Interviewer: Let's start with the chemistry of the site. The target is the PTS sugar transporter subunit IIA from Vagococcus fluvialis. It presents a greasy patch, Val46, Phe47, Met51, Met52 and Phe78, closely ringed by acids: Asp44, Asp45, Glu93 and Asp101. A binder has to cover the grease and still answer the charge. The starting point is a 65-residue helical minibinder.

Target sequence: MEIPTMTTQEEVVETEVVTESAHVSFDISSVATGTLIPIEEVEDDVFSQKMMGEGFAVNPDENKEVVSPVSGVVTSVFPSLHAIGLETAEGLEVLVHMGLDTVQMKEKAFDVKVAVGETVEQGQLLAHANWDLVVSENKGTTIVVVFTNSQKTESFTLNHTGAVNLGDKVGTIKM

Starting binder: SEERAEREFRALVGYIDLLPVFLKRVARNDPELYELLKERFREYFKGRDPEWFEEAIERVERAAQ

Computed backbone of the complex, before any changes:
Amino acid sequence: MEIPTMTTQEEVVETEVVTESAHVSFDISSVATGTLIPIEEVEDDVFSQKMMGEGFAVNPDENKEVVSPVSGVVTSVFPSLHAIGLETAEGLEVLVHMGLDTVQMKEKAFDVKVAVGETVEQGQLLAHANWDLVVSENKGTTIVVVFTNSQKTESFTLNHTGAVNLGDKVGTIKM
Amino acid sequence: SEERAEREFRALVGYIDLLPVFLKRVARNDPELYELLKERFREYFKGRDPEWFEEAIERVERAAQ
Repeated sequence: MEIPTMTTQEEVVETEVVTESAHVSFDISSVATGTLIPIEEVEDDVFSQKMMGEGFAVNPDENKEVVSPVSGVVTSVFPSLHAIGLETAEGLEVLVHMGLDTVQMKEKAFDVKVAVGETVEQGQLLAHANWDLVVSENKGTTIVVVFTNSQKTESFTLNHTGAVNLGDKVGTIKM
Repeated sequence: SEERAEREFRALVGYIDLLPVFLKRVARNDPELYELLKERFREYFKGRDPEWFEEAIERVERAAQ
């Protein structure tokens, strides 16, 4: 007869923990250094009215780096290189859209560092952005992060607005 | 409603590259609105690029199932 080696004095799990096991939760991080704003404040109705889903945006400072808000697989890189699609292991579909109206630019402003099918970690470099070029063509620099299947999530909670560094945890998805 | 479909059409016409992503969301969540938007965009593309539009619709409907 073997002895269970588990110590038994820990009773108490059953009163407070159960509800969180019904949902998968994970953190979302900022894609850039700058100023994080709620999606409703984006100066573009397609995003601010949540037509593309729940999300947030970052108005970047001069830093060129755009990093992944999640761990997942790159599912698309748009032909104009202004947007990158990702899917997490939990099935969340994420679009990182660099700038506003940047599909219309004459010059290539974005140097995408990832390819479709690549697995990326949260905080991994996705692209270098030439923000001076974006401004020179009179386009907005706001980076928009939307969860394009957010209707399948229980919630997205944004925990921070204002000044952020790339990679900072800024929100939580419950699936 | 037809009024909502027209409003969303006007907003999205500036973001045609996002149209398949948007329509996939609508097809999954509001099939009646999806059909209204599909017909509205079909009319829009008749003089612009109907072949691209129909191919995009095929992809959307496949992915939304």

Designer: Its first two helices and the loop between them do the work. Every structure and binding effect we discuss is a computed estimate, and only experiments could confirm it. The starting binder is our first reference.

Interviewer: Take Val21, in helix 2 of the binder. If Val21Ile goes in, is the complex with the target more or less stable?

Designer: About equally stable, by prediction, so the reference keeps Val21. Both side chains rest on the target's Met52 and Thr148. The binder's Arg28 loses its salt bridge to the target's Glu93 in this model, yet the predicted ranking hardly moves.

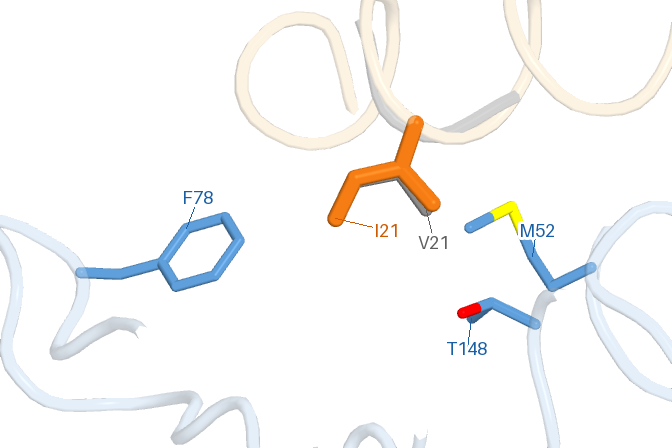
Val21Ile beside the target's Met52, Phe78 and Thr148 (blue), with the old side chain in gray and the new one in orange. Dashes in these pictures mark polar contacts in a single prediction; the discussion ignores those that don't recur across predictions.

Interviewer: Next, a triple mutant: Glu8Tyr and Leu12Glu in helix 1, with Arg25Ala in helix 2. Does it lose its grip on the target?

Designer: Yes, its grip is predicted to loosen drastically, and the reference stands. Glu8 touches the target's Met51, Leu12 covers Val46, and Arg25 hydrogen-bonds to Gln151 and to the backbone of Met51 and Thr148. The mutant has no reliable modelled pose, so its new contacts can't be read. Putting a charge where Leu12 met a greasy residue may hurt, but the three replacements can't be separated here.

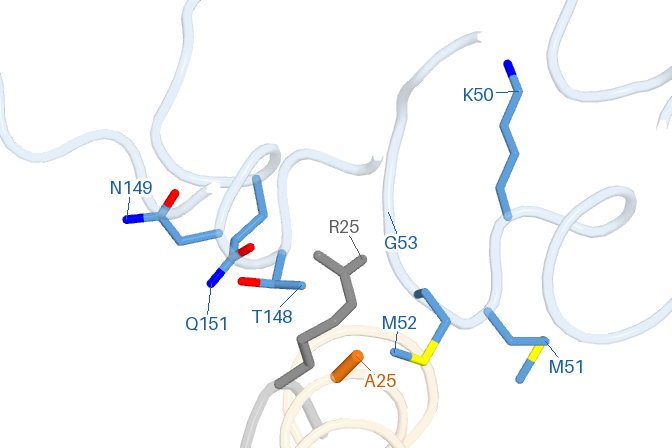
Arg25Ala, with the target's Met51, Met52, Thr148 and Gln151 among the residues drawn.

Interviewer: Briefly: Ala11Ile, in helix 1 of the binder, and binding?

Designer: Predicted to improve it, so Ile11 is carried forward in a new reference. Ala11 reaches only the target's Met51, while Ile11 covers Val46 as well. Around it, the binder's Leu12 moves from Val46 to Met51, and Tyr15 lets go of Phe47. The likely reason for the gain is size: a larger greasy side chain covers more of a greasy patch.

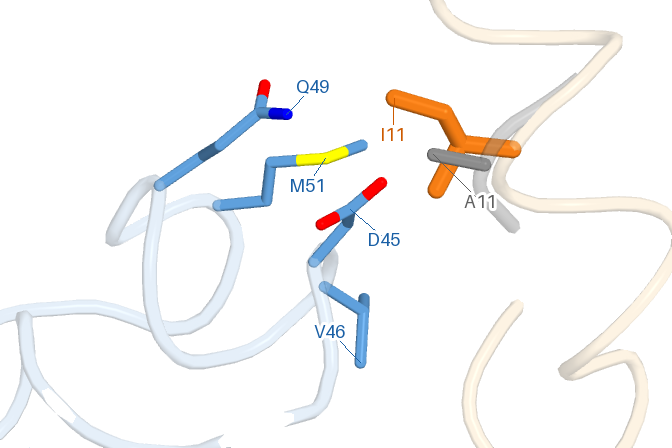
Ala11Ile near the target's Asp45, Val46, Gln49 and Met51.

Interviewer: With Ile11 in place, true or false: Val21Ile now strengthens binding to the target.

Designer: False; predicted binding is essentially unchanged, and Val21 stays. Ile21 keeps Met52 and Thr148 and also reaches the target's Phe78 and Leu95, but the binder's Phe22 gives up Met52. Perhaps the gain and the loss offset each other.

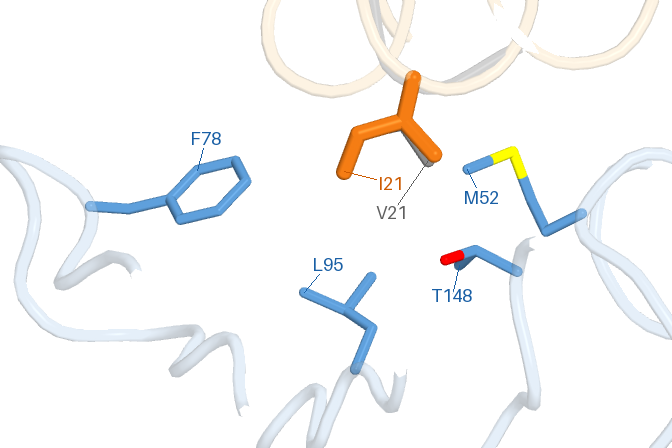
Val21Ile in the Ile11 background, near the target's Met52, Phe78, Leu95 and Thr148.

Interviewer: In the loop between the helices, does Tyr15Lys strengthen how the binder grips the target?

Designer: Yes, it is predicted to strengthen binding, and Lys15 joins Ile11 in the reference. Tyr15 hydrogen-bonds to the target's Asp44 and rests on Val46. Lys15 keeps the Val46 contact and forms salt bridges with both Asp44 and Asp101. A positive charge plausibly suits this acidic edge better than a neutral ring does.

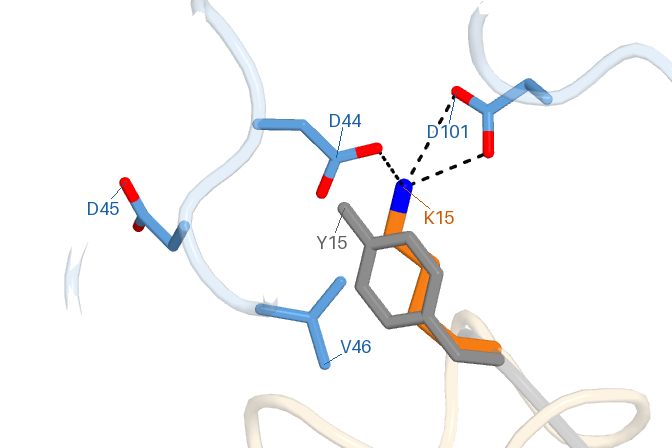
Tyr15Lys facing the target's Asp44, Asp45, Val46 and Asp101.

Interviewer: How does Ile11Leu compare with the reference?

Designer: It probably matches the reference, so Ile11 remains. Ile11 now touches the target's Asp45, Val46 and Met51, while Leu11 holds only Met51. The lost contacts would suggest a penalty, but none is predicted. Similar size and greasiness may be enough.

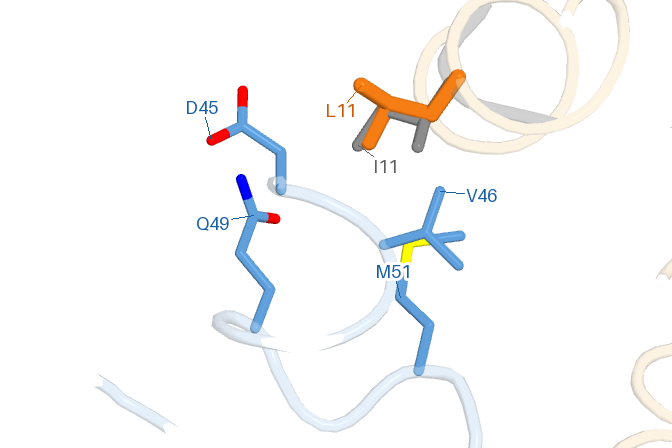
Ile11Leu near the target's Asp45, Val46, Gln49 and Met51.

Interviewer: Suppose Glu8Pro, Ile11Leu and Val21Arg all go into the binder. Is the complex more or less stable?

Designer: About equally stable, again by prediction, and none of the three is kept. Pro8 makes only marginal contact with the target's Met51, and Leu11 keeps just that same methionine. Arg21 leaves Met52 and Thr148 for a hydrogen bond to Ser76 and contacts with Phe78 and Leu95. The arginine's new partners may make up for what is lost, though the mutant can't show that for any one position.

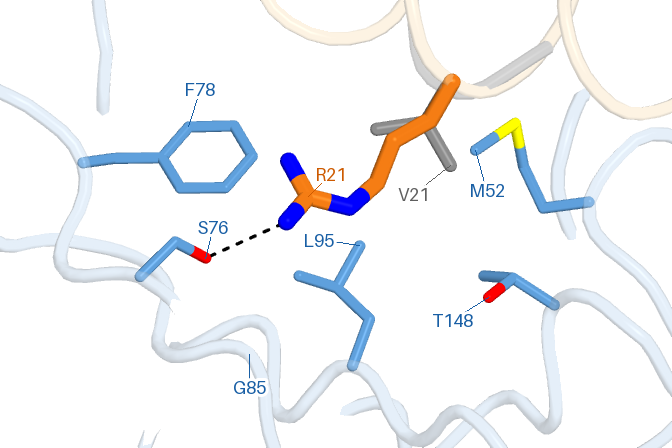
Val21Arg, with the target's Ser76, Phe78 and Leu95 among the residues drawn.

Interviewer: If Phe22 in helix 2 becomes tyrosine, Phe22Tyr, does the binder lose its grip?

Designer: No, its predicted grip stays the same, and Phe22 stays too. Either ring rests on the target's Met51 and Met52. The added hydroxyl finds no partner in the model, which fits a neutral result.

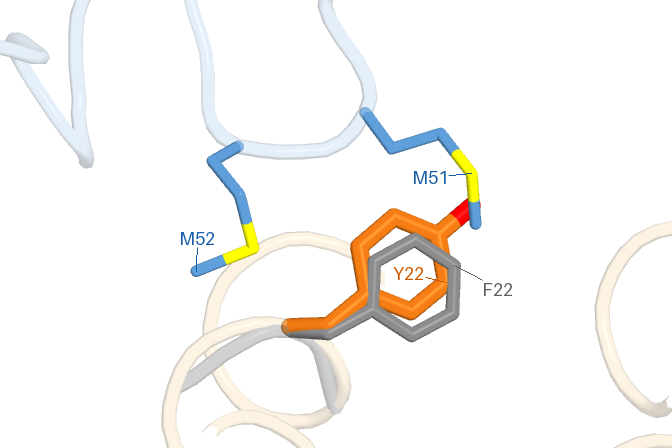
Phe22Tyr against the target's Met51 and Met52.

Interviewer: Briefly: Lys15Val and binding?

Designer: Predicted to impair it severely, so Lys15 stays. Val15 still touches the target's Val46, but the salt bridges to Asp44 and Asp101 are gone. The binder's Leu18 gains contact with His97, which evidently doesn't compensate. Losing the positive charge opposite two acids is the likely cause.

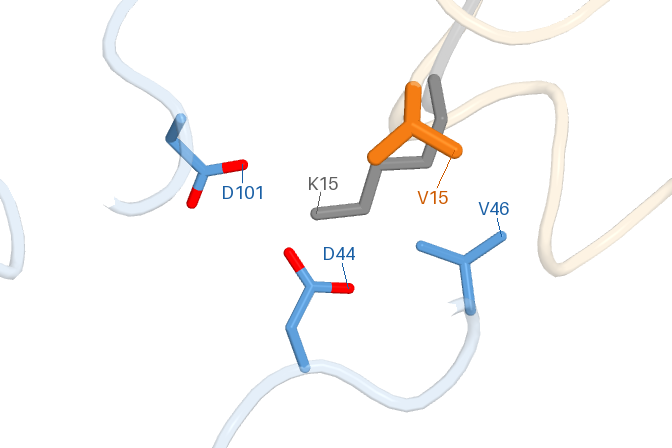
Lys15Val near the target's Asp44, Val46 and Asp101.

Interviewer: True or false: Lys15Arg, Asp17Ser and Arg25Ile together strengthen binding.

Designer: False; binding is predicted to get much weaker, and the reference is unchanged. Arg15 bridges to the target's Asp44 and Asp45 instead of Asp44 and Asp101. Ser17 still touches Val103 but drops the hydrogen bond to His82. Ile25 keeps Met52 and Thr148 but loses every hydrogen bond Arg25 made. The binder's Ile11 also comes away from Asp45 and Val46. Lost polar contacts probably matter, but the blame can't be divided.

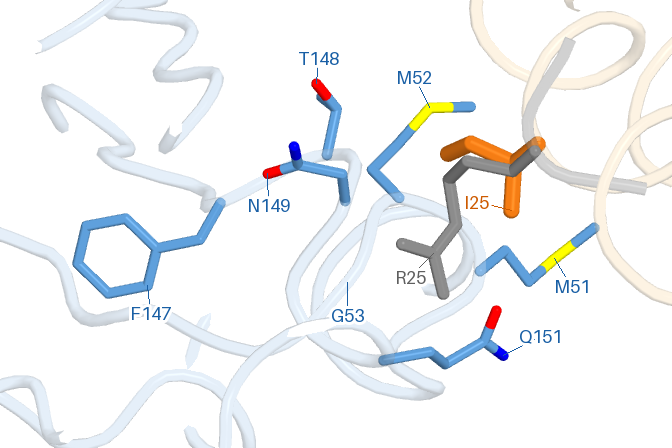
Arg25Ile, with the target's Met51, Met52, Thr148 and Gln151 among the residues drawn.

Interviewer: Does Phe22Gln strengthen how the binder grips the target?

Designer: No, it is predicted to weaken the grip, and Phe22 remains. Gln22 still lies on the target's Met51 and Met52, and even hydrogen-bonds to the backbone of Met51. The contact list alone wouldn't foretell a loss. A polar side chain is probably a poorer match for two methionines than an aromatic ring, and tyrosine, which keeps the ring, is tolerated.

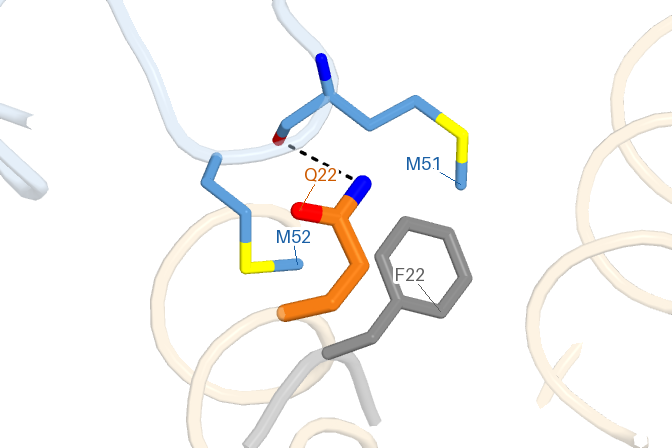
Phe22Gln against the target's Met51 and Met52.

Interviewer: Now Leu12Met in helix 1, Gly14Pro in the loop and Ala56Val in helix 4, all together. How does this mutant compare with the reference?

Designer: It probably outperforms the reference, and all three replacements are carried forward. The contacts don't explain why. Met12 touches the target's Met51 but not Val46, which Leu12 also covered. Residue 14 only grazes Gln104 before and after, and residue 56 has no lasting contact with the target in either form. Arg25 even loses its hydrogen bond to the backbone of Met51. No single replacement can claim the gain.

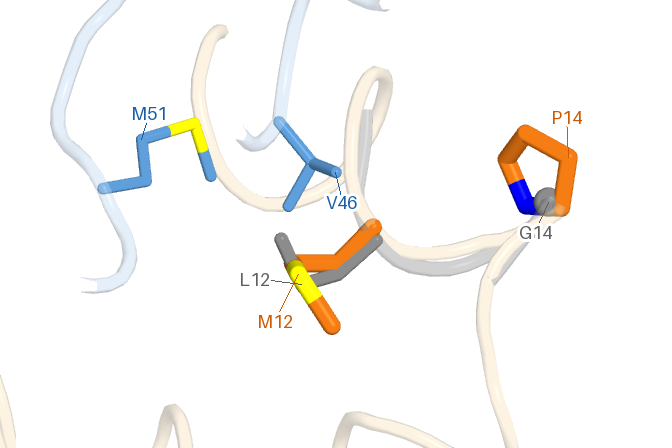
Leu12Met and Gly14Pro, with the target's Val46 and Met51.

Interviewer: If Lys24Arg goes into helix 2 of this new reference, is the complex more or less stable?

Designer: About equally stable, by prediction, so Lys24 stays. Lysine and arginine both form a salt bridge with the target's Glu93. Keeping the charge seems to be what counts in this swap.

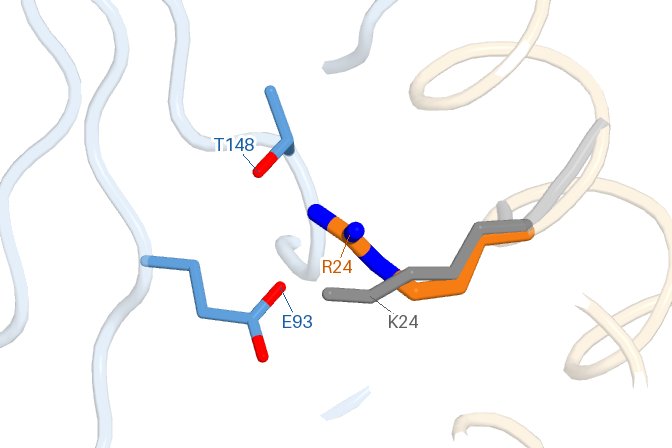
Lys24Arg near the target's Glu93 and Thr148.

Interviewer: And Lys15Arg on its own, does that mutant lose its grip?

Designer: Yes, its grip is predicted to loosen greatly, and Lys15 is kept. The modelled binder shifts on the target, and Arg15 has no stable contact there. Elsewhere on the binder, Lys24 loses Glu93, and Arg25 loses Gly53 and Ser150. Charge alone is evidently not enough at this position. Arginine's greater bulk may be the problem, though the contacts don't prove it.

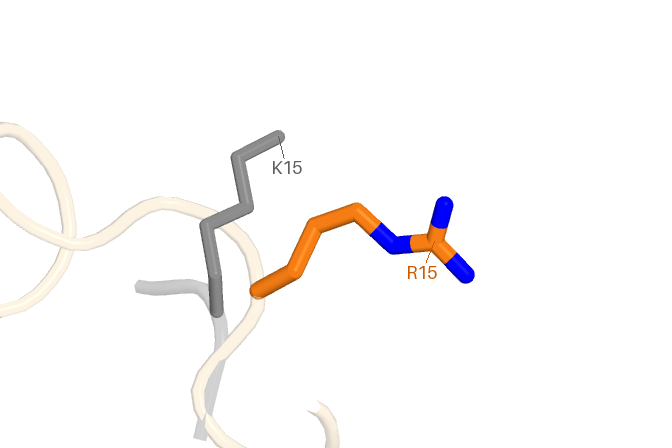
Lys15Arg, with the old binder laid onto the new pose and no target residue close enough to be drawn.

Interviewer: Briefly: Leu18Trp, Lys24Gly and Arg25Pro, all in helix 2, and binding?

Designer: Predicted to impair it severely; the reference holds. Trp18 meets the target's Val46, Phe47, Met52 and His97, but Leu18's contact with Phe78 is gone. Gly24 can't bridge to Glu93, and Pro25 keeps only Thr148. The pose shifts, and Asp17 loses His82. Asn29 gains hydrogen bonds to Glu93 and the backbone of Thr148, without rescuing the mutant. Losing two positive side chains probably contributes, but the shares are unknown.

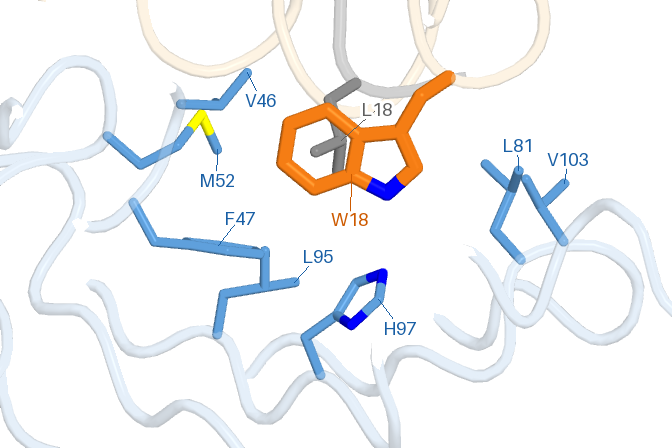
Leu18Trp, with the target's Phe47, Met52 and His97 among the residues drawn.

Interviewer: True or false: Leu18Ser, Arg25Gln and Asn29Ile together strengthen binding.

Designer: False; predicted binding gets far weaker, and nothing is carried forward. In the reference, Leu18 covers the target's Phe47, Met52 and Phe78. Arg25 hydrogen-bonds to Ser150, Gln151 and the backbone of Thr148, and Asn29 also bonds to Gln151. The mutant's pose is too uncertain to say what replaces them. Swapping greasy for polar at 18 and polar for greasy at 29 looks mismatched, but that is only an inference about the group.

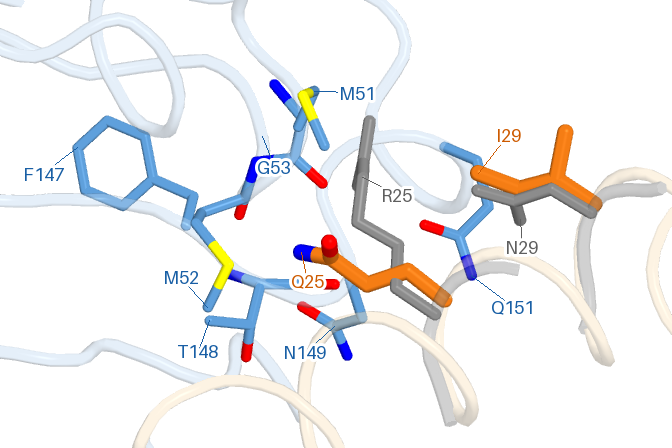
Arg25Gln and Asn29Ile laid onto the earlier design's pose, with the target's Met52, Thr148 and Gln151 among the residues drawn.

Interviewer: Does Arg25Ala alone strengthen the grip?

Designer: No, it is predicted to weaken it, so Arg25 stays. Ala25 scarcely reaches the target's Thr148. Gone are the contacts with Met52 and Gly53 and the hydrogen bonds to Ser150, Gln151 and the backbone of Thr148. Asn29 loses its bond to Gln151 too. Alanine is probably too short and too plain to replace arginine here.

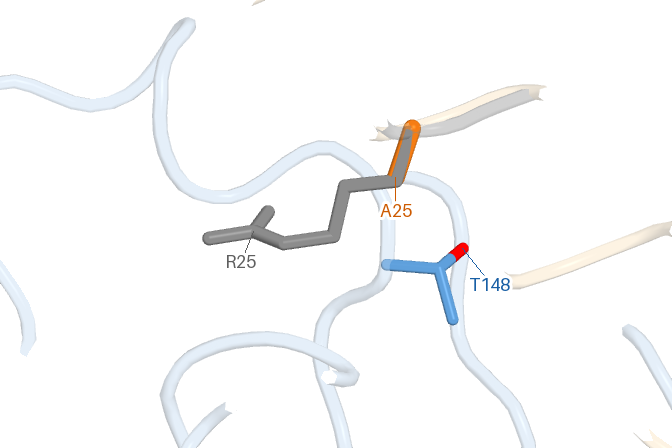
Arg25Ala near the target's Thr148, with the old binder laid onto the new pose.

Interviewer: And Glu8Tyr alone, compared with the reference?

Designer: It probably matches the reference, and Glu8 stays. Both side chains touch the target's Met51. Arg25 picks up a hydrogen bond to the backbone of Met51 and a contact with Thr148, with no predicted benefit. Position 8 seems tolerant.

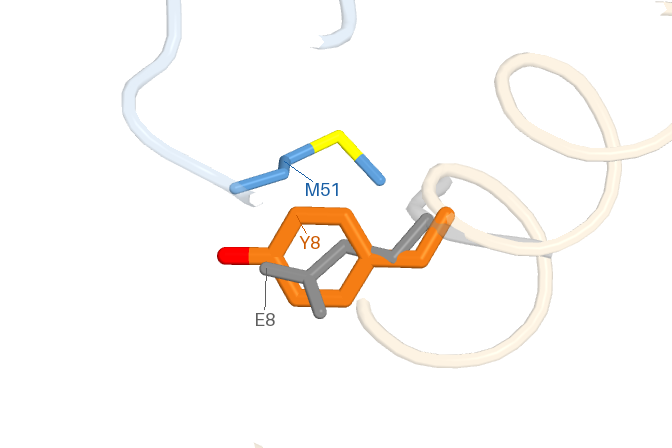
Glu8Tyr beside the target's Met51.

Interviewer: So which design is the overall best?

Designer: The reference carrying Ala11Ile, Leu12Met, Gly14Pro, Tyr15Lys and Ala56Val. It is predicted to rank far above the starting binder.

Final binder: SEERAEREFRIMVPKIDLLPVFLKRVARNDPELYELLKERFREYFKGRDPEWFEEVIERVERAAQ

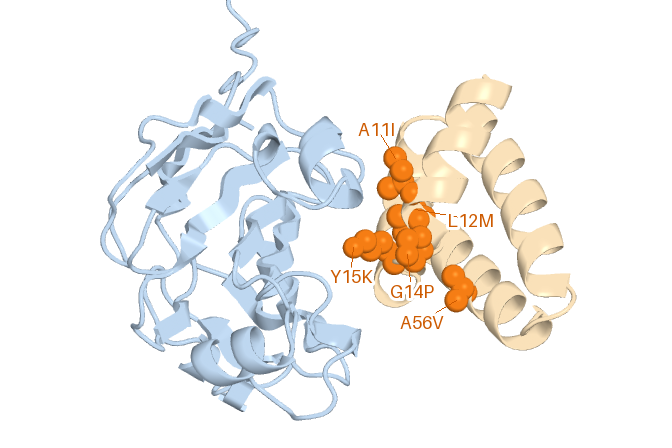
The whole final complex, with the target in pale blue, the binder in pale orange, and the side chains that differ from the start as orange spheres.

Interviewer: What does this target want from a binder?

Designer: The predictions favor a greasy center with a charged, polar rim. At binder position 11, they favor isoleucine or leucine, to cover the target's Met51. At 22, they favor an aromatic ring over glutamine. At 15, lysine is the clear preference, facing Asp44 and Asp101; avoid valine, and don't assume arginine can stand in.

At 24, either lysine or arginine serves opposite Glu93. At 25, keep arginine, since alanine alone is predicted to cost binding. Positions 8 and 21 look forgiving in the changes tried.

Some lessons stay open. Leu18, Asp17 and Asn29 make sensible contacts, but they were only ever changed alongside other residues, so keeping them is a cautious choice. The gain from Met12, Pro14 and Val56 belongs to the trio. And a longer contact list is no guarantee: several mutants gained contacts without any predicted improvement.